The target is a DUF86 domain-containing protein from Anaerolineae, and the sequence used here may be just one domain of it. The site is a largely helical surface where charged side chains lie beside hydrophobic patches.

Target sequence: MNERDKTRLADMLDAARTAVAFTVGRTRESLDSDLMFTFAAVRAIEIVGEAAAQVSQPAREQLNHIPWHNIIGMRNRIVHEYMNVDNDIVWEVLTRNLPFLIRQLEKFNSETDDIEPS

The binder is a nanobody, a single antibody domain with three binding loops, CDR1 to CDR3. Residues are numbered sequentially along each chain, not by an antibody scheme.

Starting nanobody: QVQLQESGGGLVQAGSSLRLACAATGSIISSYTVGWYRQAPGKQRGMVAIISPRGFTFYADSVKGRFTISRDNAKNTVYLQMNSLKPEDTATYYCHAFGVGSGDETLKQYSYWGQGTQVTVSS

Modelled complex:
Amino acid sequence: MNERDKTRLADMLDAARTAVAFTVGRTRESLDSDLMFTFAAVRAIEIVGEAAAQVSQPAREQLNHIPWHNIIGMRNRIVHEYMNVDNDIVWEVLTRNLPFLIRQLEKFNSETDDIEPS
Amino acid sequence: QVQLQESGGGLVQAGSSLRLACAATGSIISSYTVGWYRQAPGKQRGMVAIISPRGFTFYADSVKGRFTISRDNAKNTVYLQMNSLKPEDTATYYCHAFGVGSGDETLKQYSYWGQGTQVTVSS
Repeated sequence: MNERDKTRLADMLDAARTAVAFTVGRTRESLDSDLMFTFAAVRAIEIVGEAAAQVSQPAREQLNHIPWHNIIGMRNRIVHEYMNVDNDIVWEVLTRNLPFLIRQLEKFNSETDDIEPS
Repeated sequence: QVQLQESGGGLVQAGSSLRLACAATGSIISSYTVGWYRQAPGKQRGMVAIISPRGFTFYADSVKGRFTISRDNAKNTVYLQMNSLKPEDTATYYCHAFGVGSGDETLKQYSYWGQGTQVTVSS
């Protein structure tokens, strides 16, 4: 895995963690009533998708538990269907898909830690 | 294990500036997503500004162009520079740190809140 791929994975993890942090103290209904929350969440999701799209095919094969097509397609749905994004889908991304992605990236990092494997 | 202490709040006139600081102890927060949230009486706690470990910033529209979030990892501190303050900015401001711990089979998510600092902006 090259340094460019490592940078993209780090950006994905960083943006995913940030998006999940937006949900603290909030509910699904917050997406309907707080446009600032919704815009921030959608922006963070876009960063995840943009970084994922730049990860090389060999790196995606090394991380084959990550649903790359779904992660990249999620960003594309948000960008291409800008006004049609369902807040139920946004909430599922924030509370299910991104926590799953975080777990997969953290698992990979612990398995390839450049310090003694534990 | 992270303890957050907010400072820099106070009573100021509209148009003034304040700088809030969120100092962390107990662990290094450079790998945490850190944010400022605010809560006015009778309102829900709302996001103001968030900064990721890699420097991505996120702002509520109501504060864009007036507030700037920054981090100083050497001091284990995150700042909120608040310019052109309005009475509507009156609230208790809370610092929030969110982190994910590495593990063999499980991820641990960590969420830490400070006790809050009051900002009051008079007309």

Every structure and effect described here comes from computer prediction, not measurement. Each variant makes one mutation in the baseline, the best design up to that point.

The first mutation is Ser52→Gly in CDR2, where the serine hydrogen-bonds to the target's Asp14. Predicted binding is weaker, and the model cannot place the variant on the target with confidence. Glycine has no hydroxyl to offer the aspartate and makes the loop more flexible, and either change could be responsible.

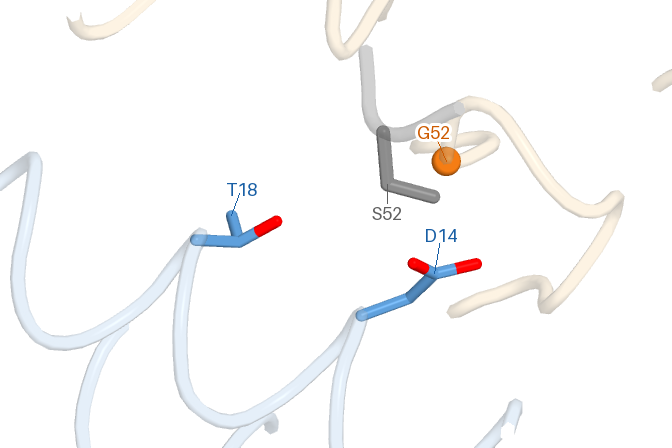
Ser52→Gly near the target's Asp14 and Thr18, with the old side chain in gray, the new one in orange and target residues in blue. Only one of the repeated predictions is pictured each time, with dashes for its possible hydrogen bonds; some don't hold up in repeat predictions, and the text doesn't count them.

Arg54→Lys changes a CDR2 residue that lies against the target's Ala10, Asp11 and Asp14, forming a salt bridge with Asp11 and a backbone hydrogen bond with Asp14. Predicted binding is reduced, and no reliable pose emerges. Lysine keeps the positive charge, so charge alone seems insufficient. Arginine's longer reach and flat guanidinium group may suit this acidic patch better.

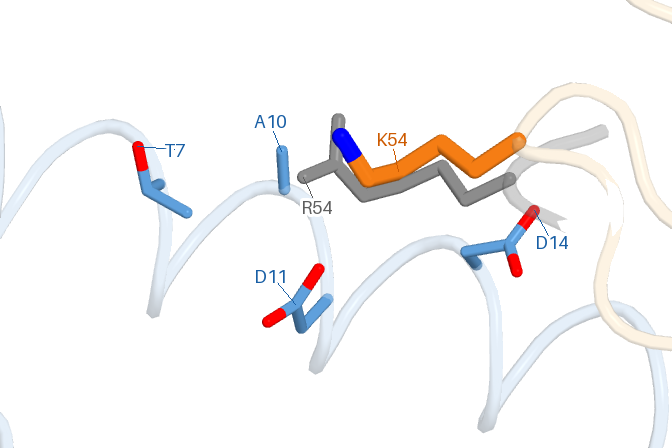
Arg54→Lys with the target's Thr7, Ala10, Asp11 and Asp14.

At the base of CDR3, His96 rests against the target's Val24. With His96→Ser, predicted binding is weaker. The variant's position on the target is uncertain, but serine is probably too short to cover the valine as the ring does.

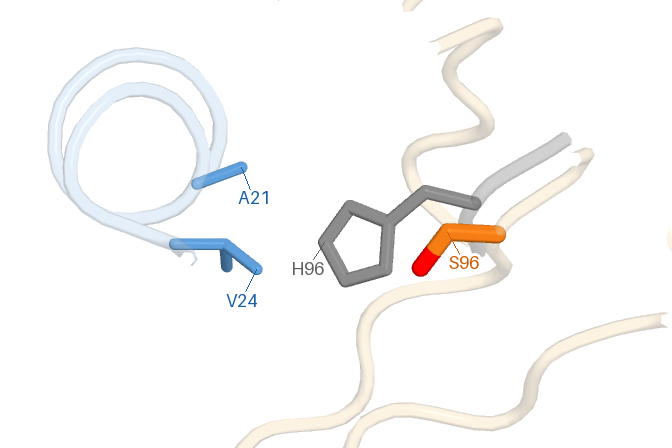
His96→Ser beside the target's Ala21 and Val24.

Further along CDR3, Leu107→Tyr replaces a side chain that touches the target's Ile102 and Arg103. This mutation reduces predicted binding and leaves no trustworthy model of the complex. A rigid ring with a polar tip may fit poorly where the smaller leucine meets the helix.

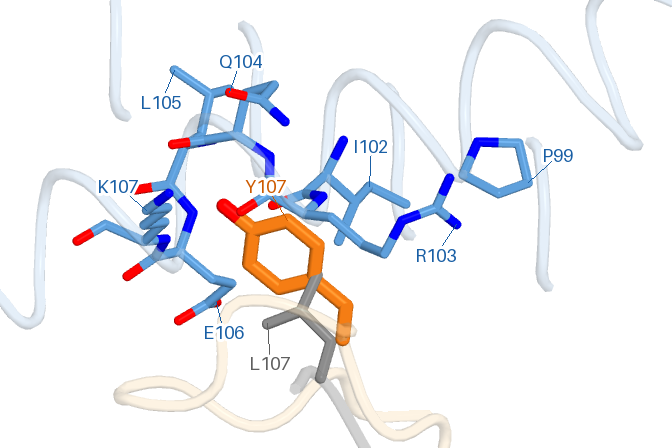
Leu107→Tyr, laid onto the baseline's pose, with target residues including Pro99, Ile102, Arg103 and Glu106.

Gly101→Val adds a side chain at a CDR3 position that has no consistent contact with the target. Predicted binding is much stronger. The valine packs against Ile115, in the loop at the target's C-terminal end, and the binder's Ser31, Tyr32 and Tyr110 now touch that isoleucine too. Valine seems to complete a small pocket for Ile115, and it may also stiffen CDR3. This variant becomes the baseline.

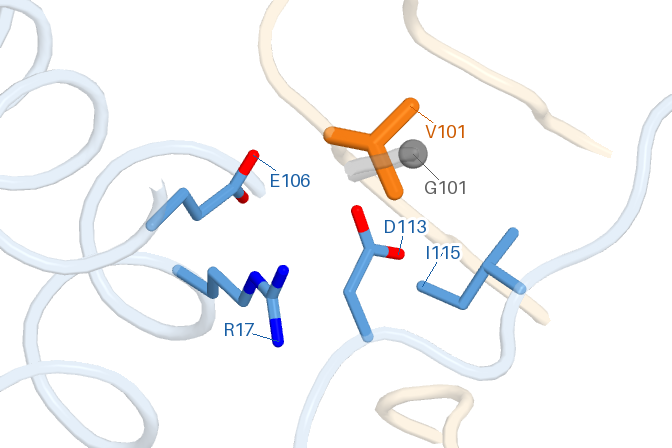
Gly101→Val with the target's Arg17, Glu106, Asp113 and Ile115.

Next door, the binder's Ser102 touches the target's Arg103 and hydrogen-bonds to Glu106 through both side chain and backbone. Ser102→Ala leaves predicted binding essentially unchanged. Alanine keeps the backbone bond and lies against both target residues, which suggests that the hydroxyl adds little. The baseline keeps its serine.

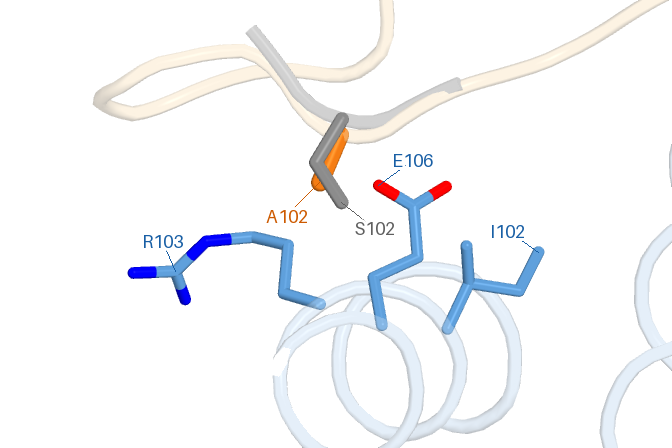
Ser102→Ala with the target's Ile102, Arg103 and Glu106.

Back in CDR2, Phe56→Asn swaps out a ring that sits against the target's Asp11 and Ile47. Predicted binding is weaker. Asparagine still reaches Ile47 and gains a hydrogen bond to Asp14, but the Asp11 contact goes, as does the one between the binder's Pro53 and Asp14. The new bond apparently does not make up for the ring's broad nonpolar surface.

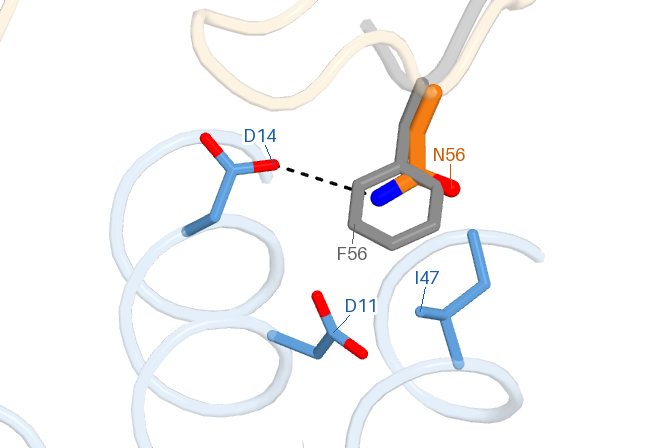
Phe56→Asn with the target's Asp11, Asp14 and Ile47.

Ser52→Arg puts a positive charge in place of the serine that hydrogen-bonds to the target's Asp14. Predicted binding is greatly reduced, with no dependable pose. Arginine can pair with aspartate, but there is probably no room for it here. Together with the glycine variant, this suggests that the position needs a side chain that is both small and able to hydrogen-bond.

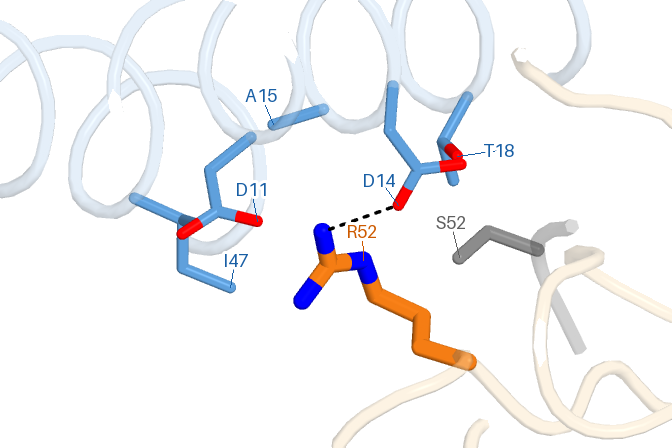
Ser52→Arg with target residues including Asp11, Asp14, Thr18 and Ile47.

Tyr110→Leu alters one of the CDR3 residues in contact with the target's Ile115. The result is much weaker predicted binding. Leucine finds no lasting contact, and the binder's Ser31, Tyr32 and Val101 all lose Ile115 as well. The pocket seems to work as a unit, with the tyrosine ring forming a wall that leucine cannot replace.

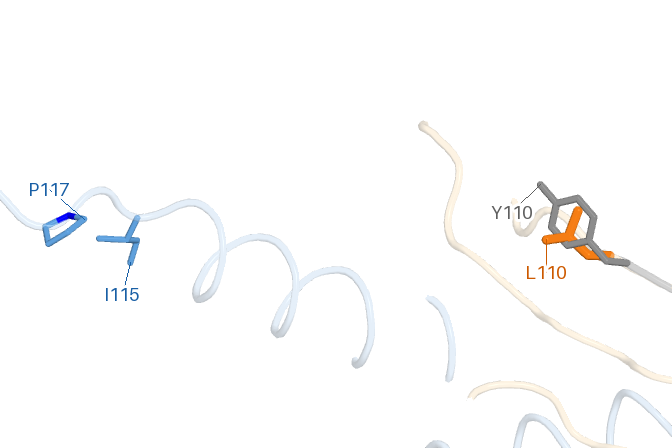
Tyr110→Leu near the target's Ile115 and Pro117.

The neighboring Ser111 only grazes the target's Val24. With Ser111→Arg, predicted binding is sharply reduced. Arginine does pack against Val24, but the binder's Tyr110 loses the target's Ile115, and the framework residue Met47 loses the target's Ala40. Making room for the larger side chain may disturb the fit elsewhere.

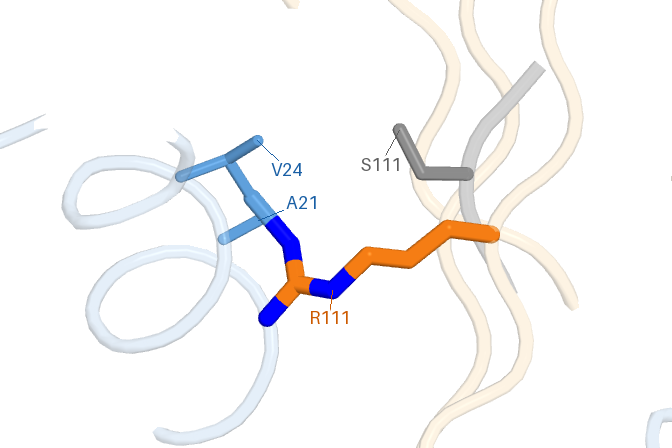
Ser111→Arg beside the target's Ala21 and Val24.

Asp104→Trp changes a CDR3 residue that makes a backbone hydrogen bond with the target's Arg103. Predicted binding is far weaker. Tryptophan makes no stable contact, and the binder's Ser31 and Tyr32 come away from Ile115. The bulky ring may change the loop's shape, and the mutation also removes a negative charge near the target's arginine.

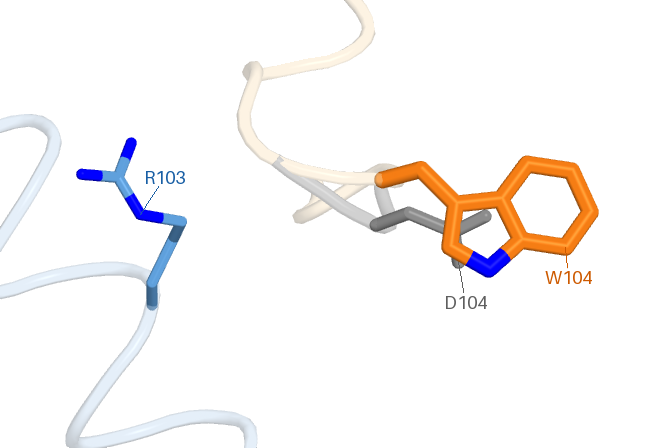
Asp104→Trp near the target's Arg103.

Arg54→Tyr puts an aromatic ring in place of the arginine that pairs with the target's Asp11 and touches Ala10 and Asp14. This greatly reduces predicted binding, and the model settles on no convincing arrangement. Tyrosine cannot form the salt bridge. Since lysine also falls short, the patch appears to favor arginine's charge and shape together.

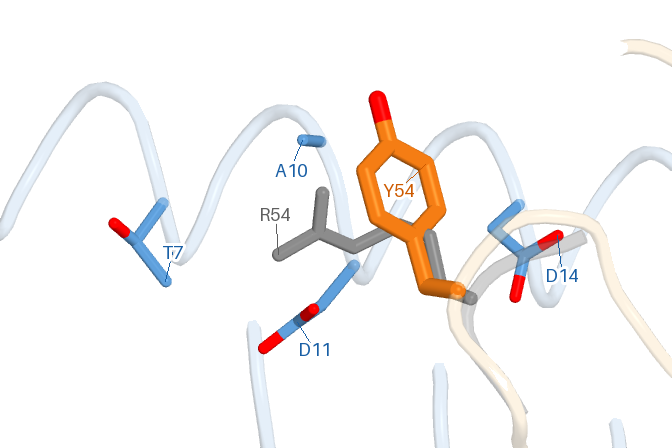
Arg54→Tyr with the target's Thr7, Ala10, Asp11 and Asp14.

In CDR3, Val100 makes a backbone hydrogen bond with the target's Arg17. Val100→Gly gives much weaker predicted binding. Glycine holds no regular contact and the nanobody shifts on the target, with its Ser31 and Tyr32 losing Ile115 and its Met47 losing Ala40. Glycine has the backbone atoms for the same bond, so valine's branched side chain probably helps hold them in position.

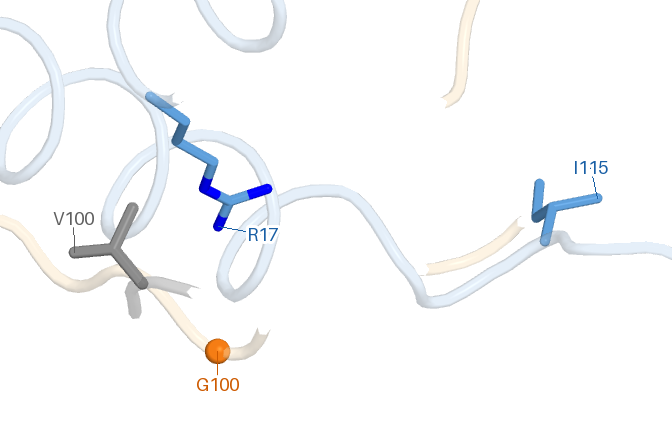
Val100→Gly with the target's Arg17 and Ile115.

Phe58→Asp replaces a CDR2 ring nestled among the target's Thr18, Phe22, Ala40, Arg43, Ala44 and Ile47. Predicted binding is severely reduced, and the variant cannot be placed reliably. Although Arg43 could offer a partner for the charge, the pocket is mostly nonpolar. Aspartate would likely leave it underfilled and be costly to bury.

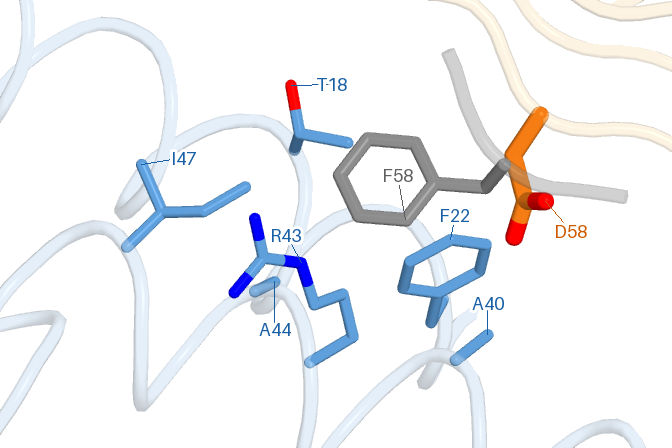
Phe58→Asp among the target's Thr18, Phe22, Ala40, Arg43, Ala44 and Ile47.

Ser111→Leu places a hydrophobic side chain at the CDR3 position that just brushes the target's Val24. Predicted binding is much weaker. Leucine packs against the valine with no loss of contacts elsewhere, so the contacts do not explain the result. Both larger residues tried here touch Val24 and fare poorly, which suggests a preference for a small one.

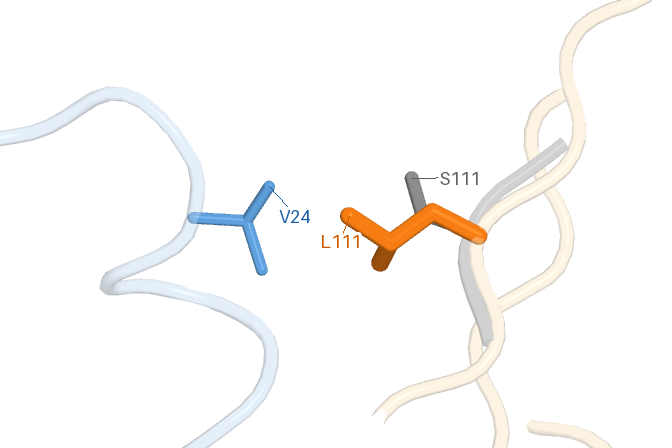
Ser111→Leu beside the target's Val24.

In CDR1, Thr33 hydrogen-bonds to the target's Thr18 and touches Ala21. Thr33→Lys leaves predicted binding greatly reduced and the pose unresolved. Threonine sits close against the helix, where a long, charged lysine probably has too little room.

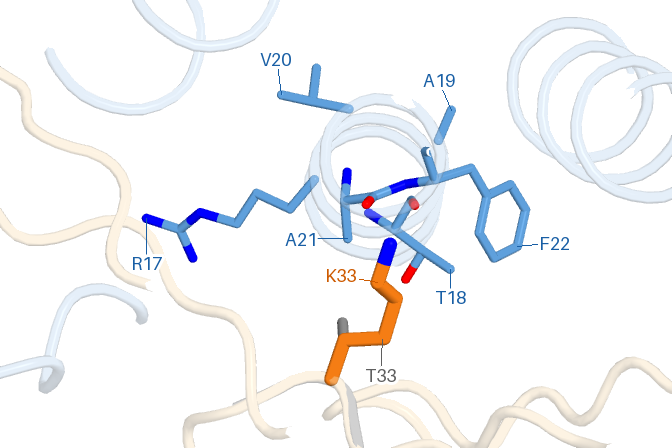
Thr33→Lys, laid onto the baseline's pose, with the target's residues Arg17 through Phe22.

Pro53→Ala changes a CDR2 residue that leans on the target's Asp14. Predicted binding is improved. Alanine forms a backbone hydrogen bond with Asp14, probably because it has the backbone NH that proline lacks. That adds to the bonds the aspartate already makes with the binder's Ser52 and Arg54, and the mutation is kept.

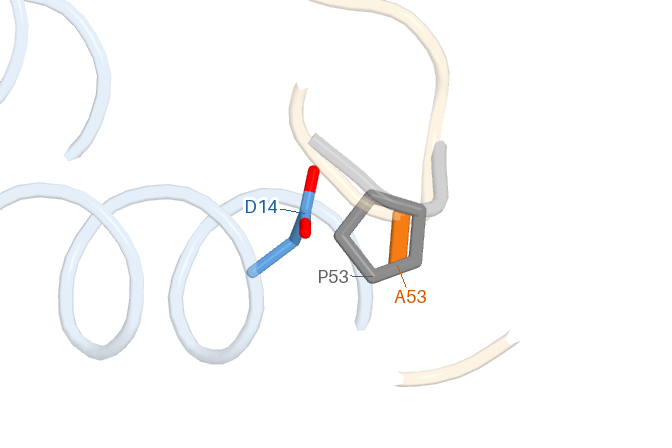
Pro53→Ala beside the target's Asp14.

The best design overall carries Gly101→Val and Pro53→Ala. Its predicted binding is much stronger than the starting nanobody's, and its interface is modelled with confidence.

Final nanobody: QVQLQESGGGLVQAGSSLRLACAATGSIISSYTVGWYRQAPGKQRGMVAIISARGFTFYADSVKGRFTISRDNAKNTVYLQMNSLKPEDTATYYCHAFGVVSGDETLKQYSYWGQGTQVTVSS

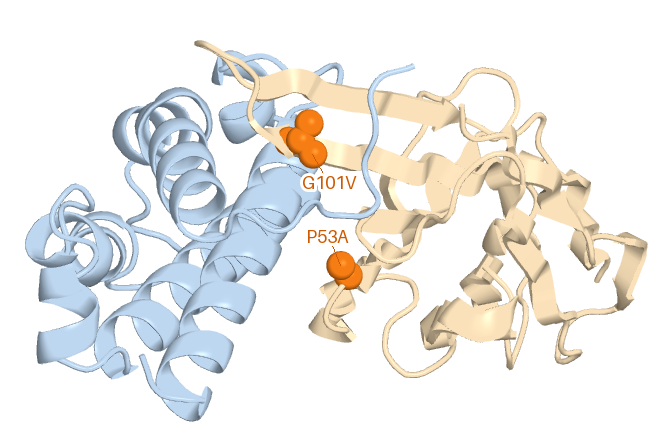
The whole final complex, with the target in pale blue, the binder in pale orange and the side chains that differ from the start as orange spheres.

Against the target's acidic Asp11 and Asp14, the predictions favor a CDR2 rich in hydrogen-bond donors: a small serine at 52, alanine with its free backbone NH at 53, and arginine at 54. Beside that patch, they favor phenylalanines at binder positions 56 and 58, against the target's Ile47 and Phe22, and a compact threonine at 33 facing Thr18.

In CDR3, the predictions favor valine at 101 and tyrosine at 110, which join Ser31 and Tyr32 of CDR1 around the target's Ile115. The binder's His96, Val100, Asp104 and Leu107 each do better than the one alternative tried, while position 102 accepts serine or alanine. The changes to avoid are polar replacements for the two CDR2 phenylalanines, glycine at 52 or 100, and larger side chains at 33, 52, 104, 107 or 111. A new contact is not enough on its own, and the predictions favor additions that leave the surrounding fit intact.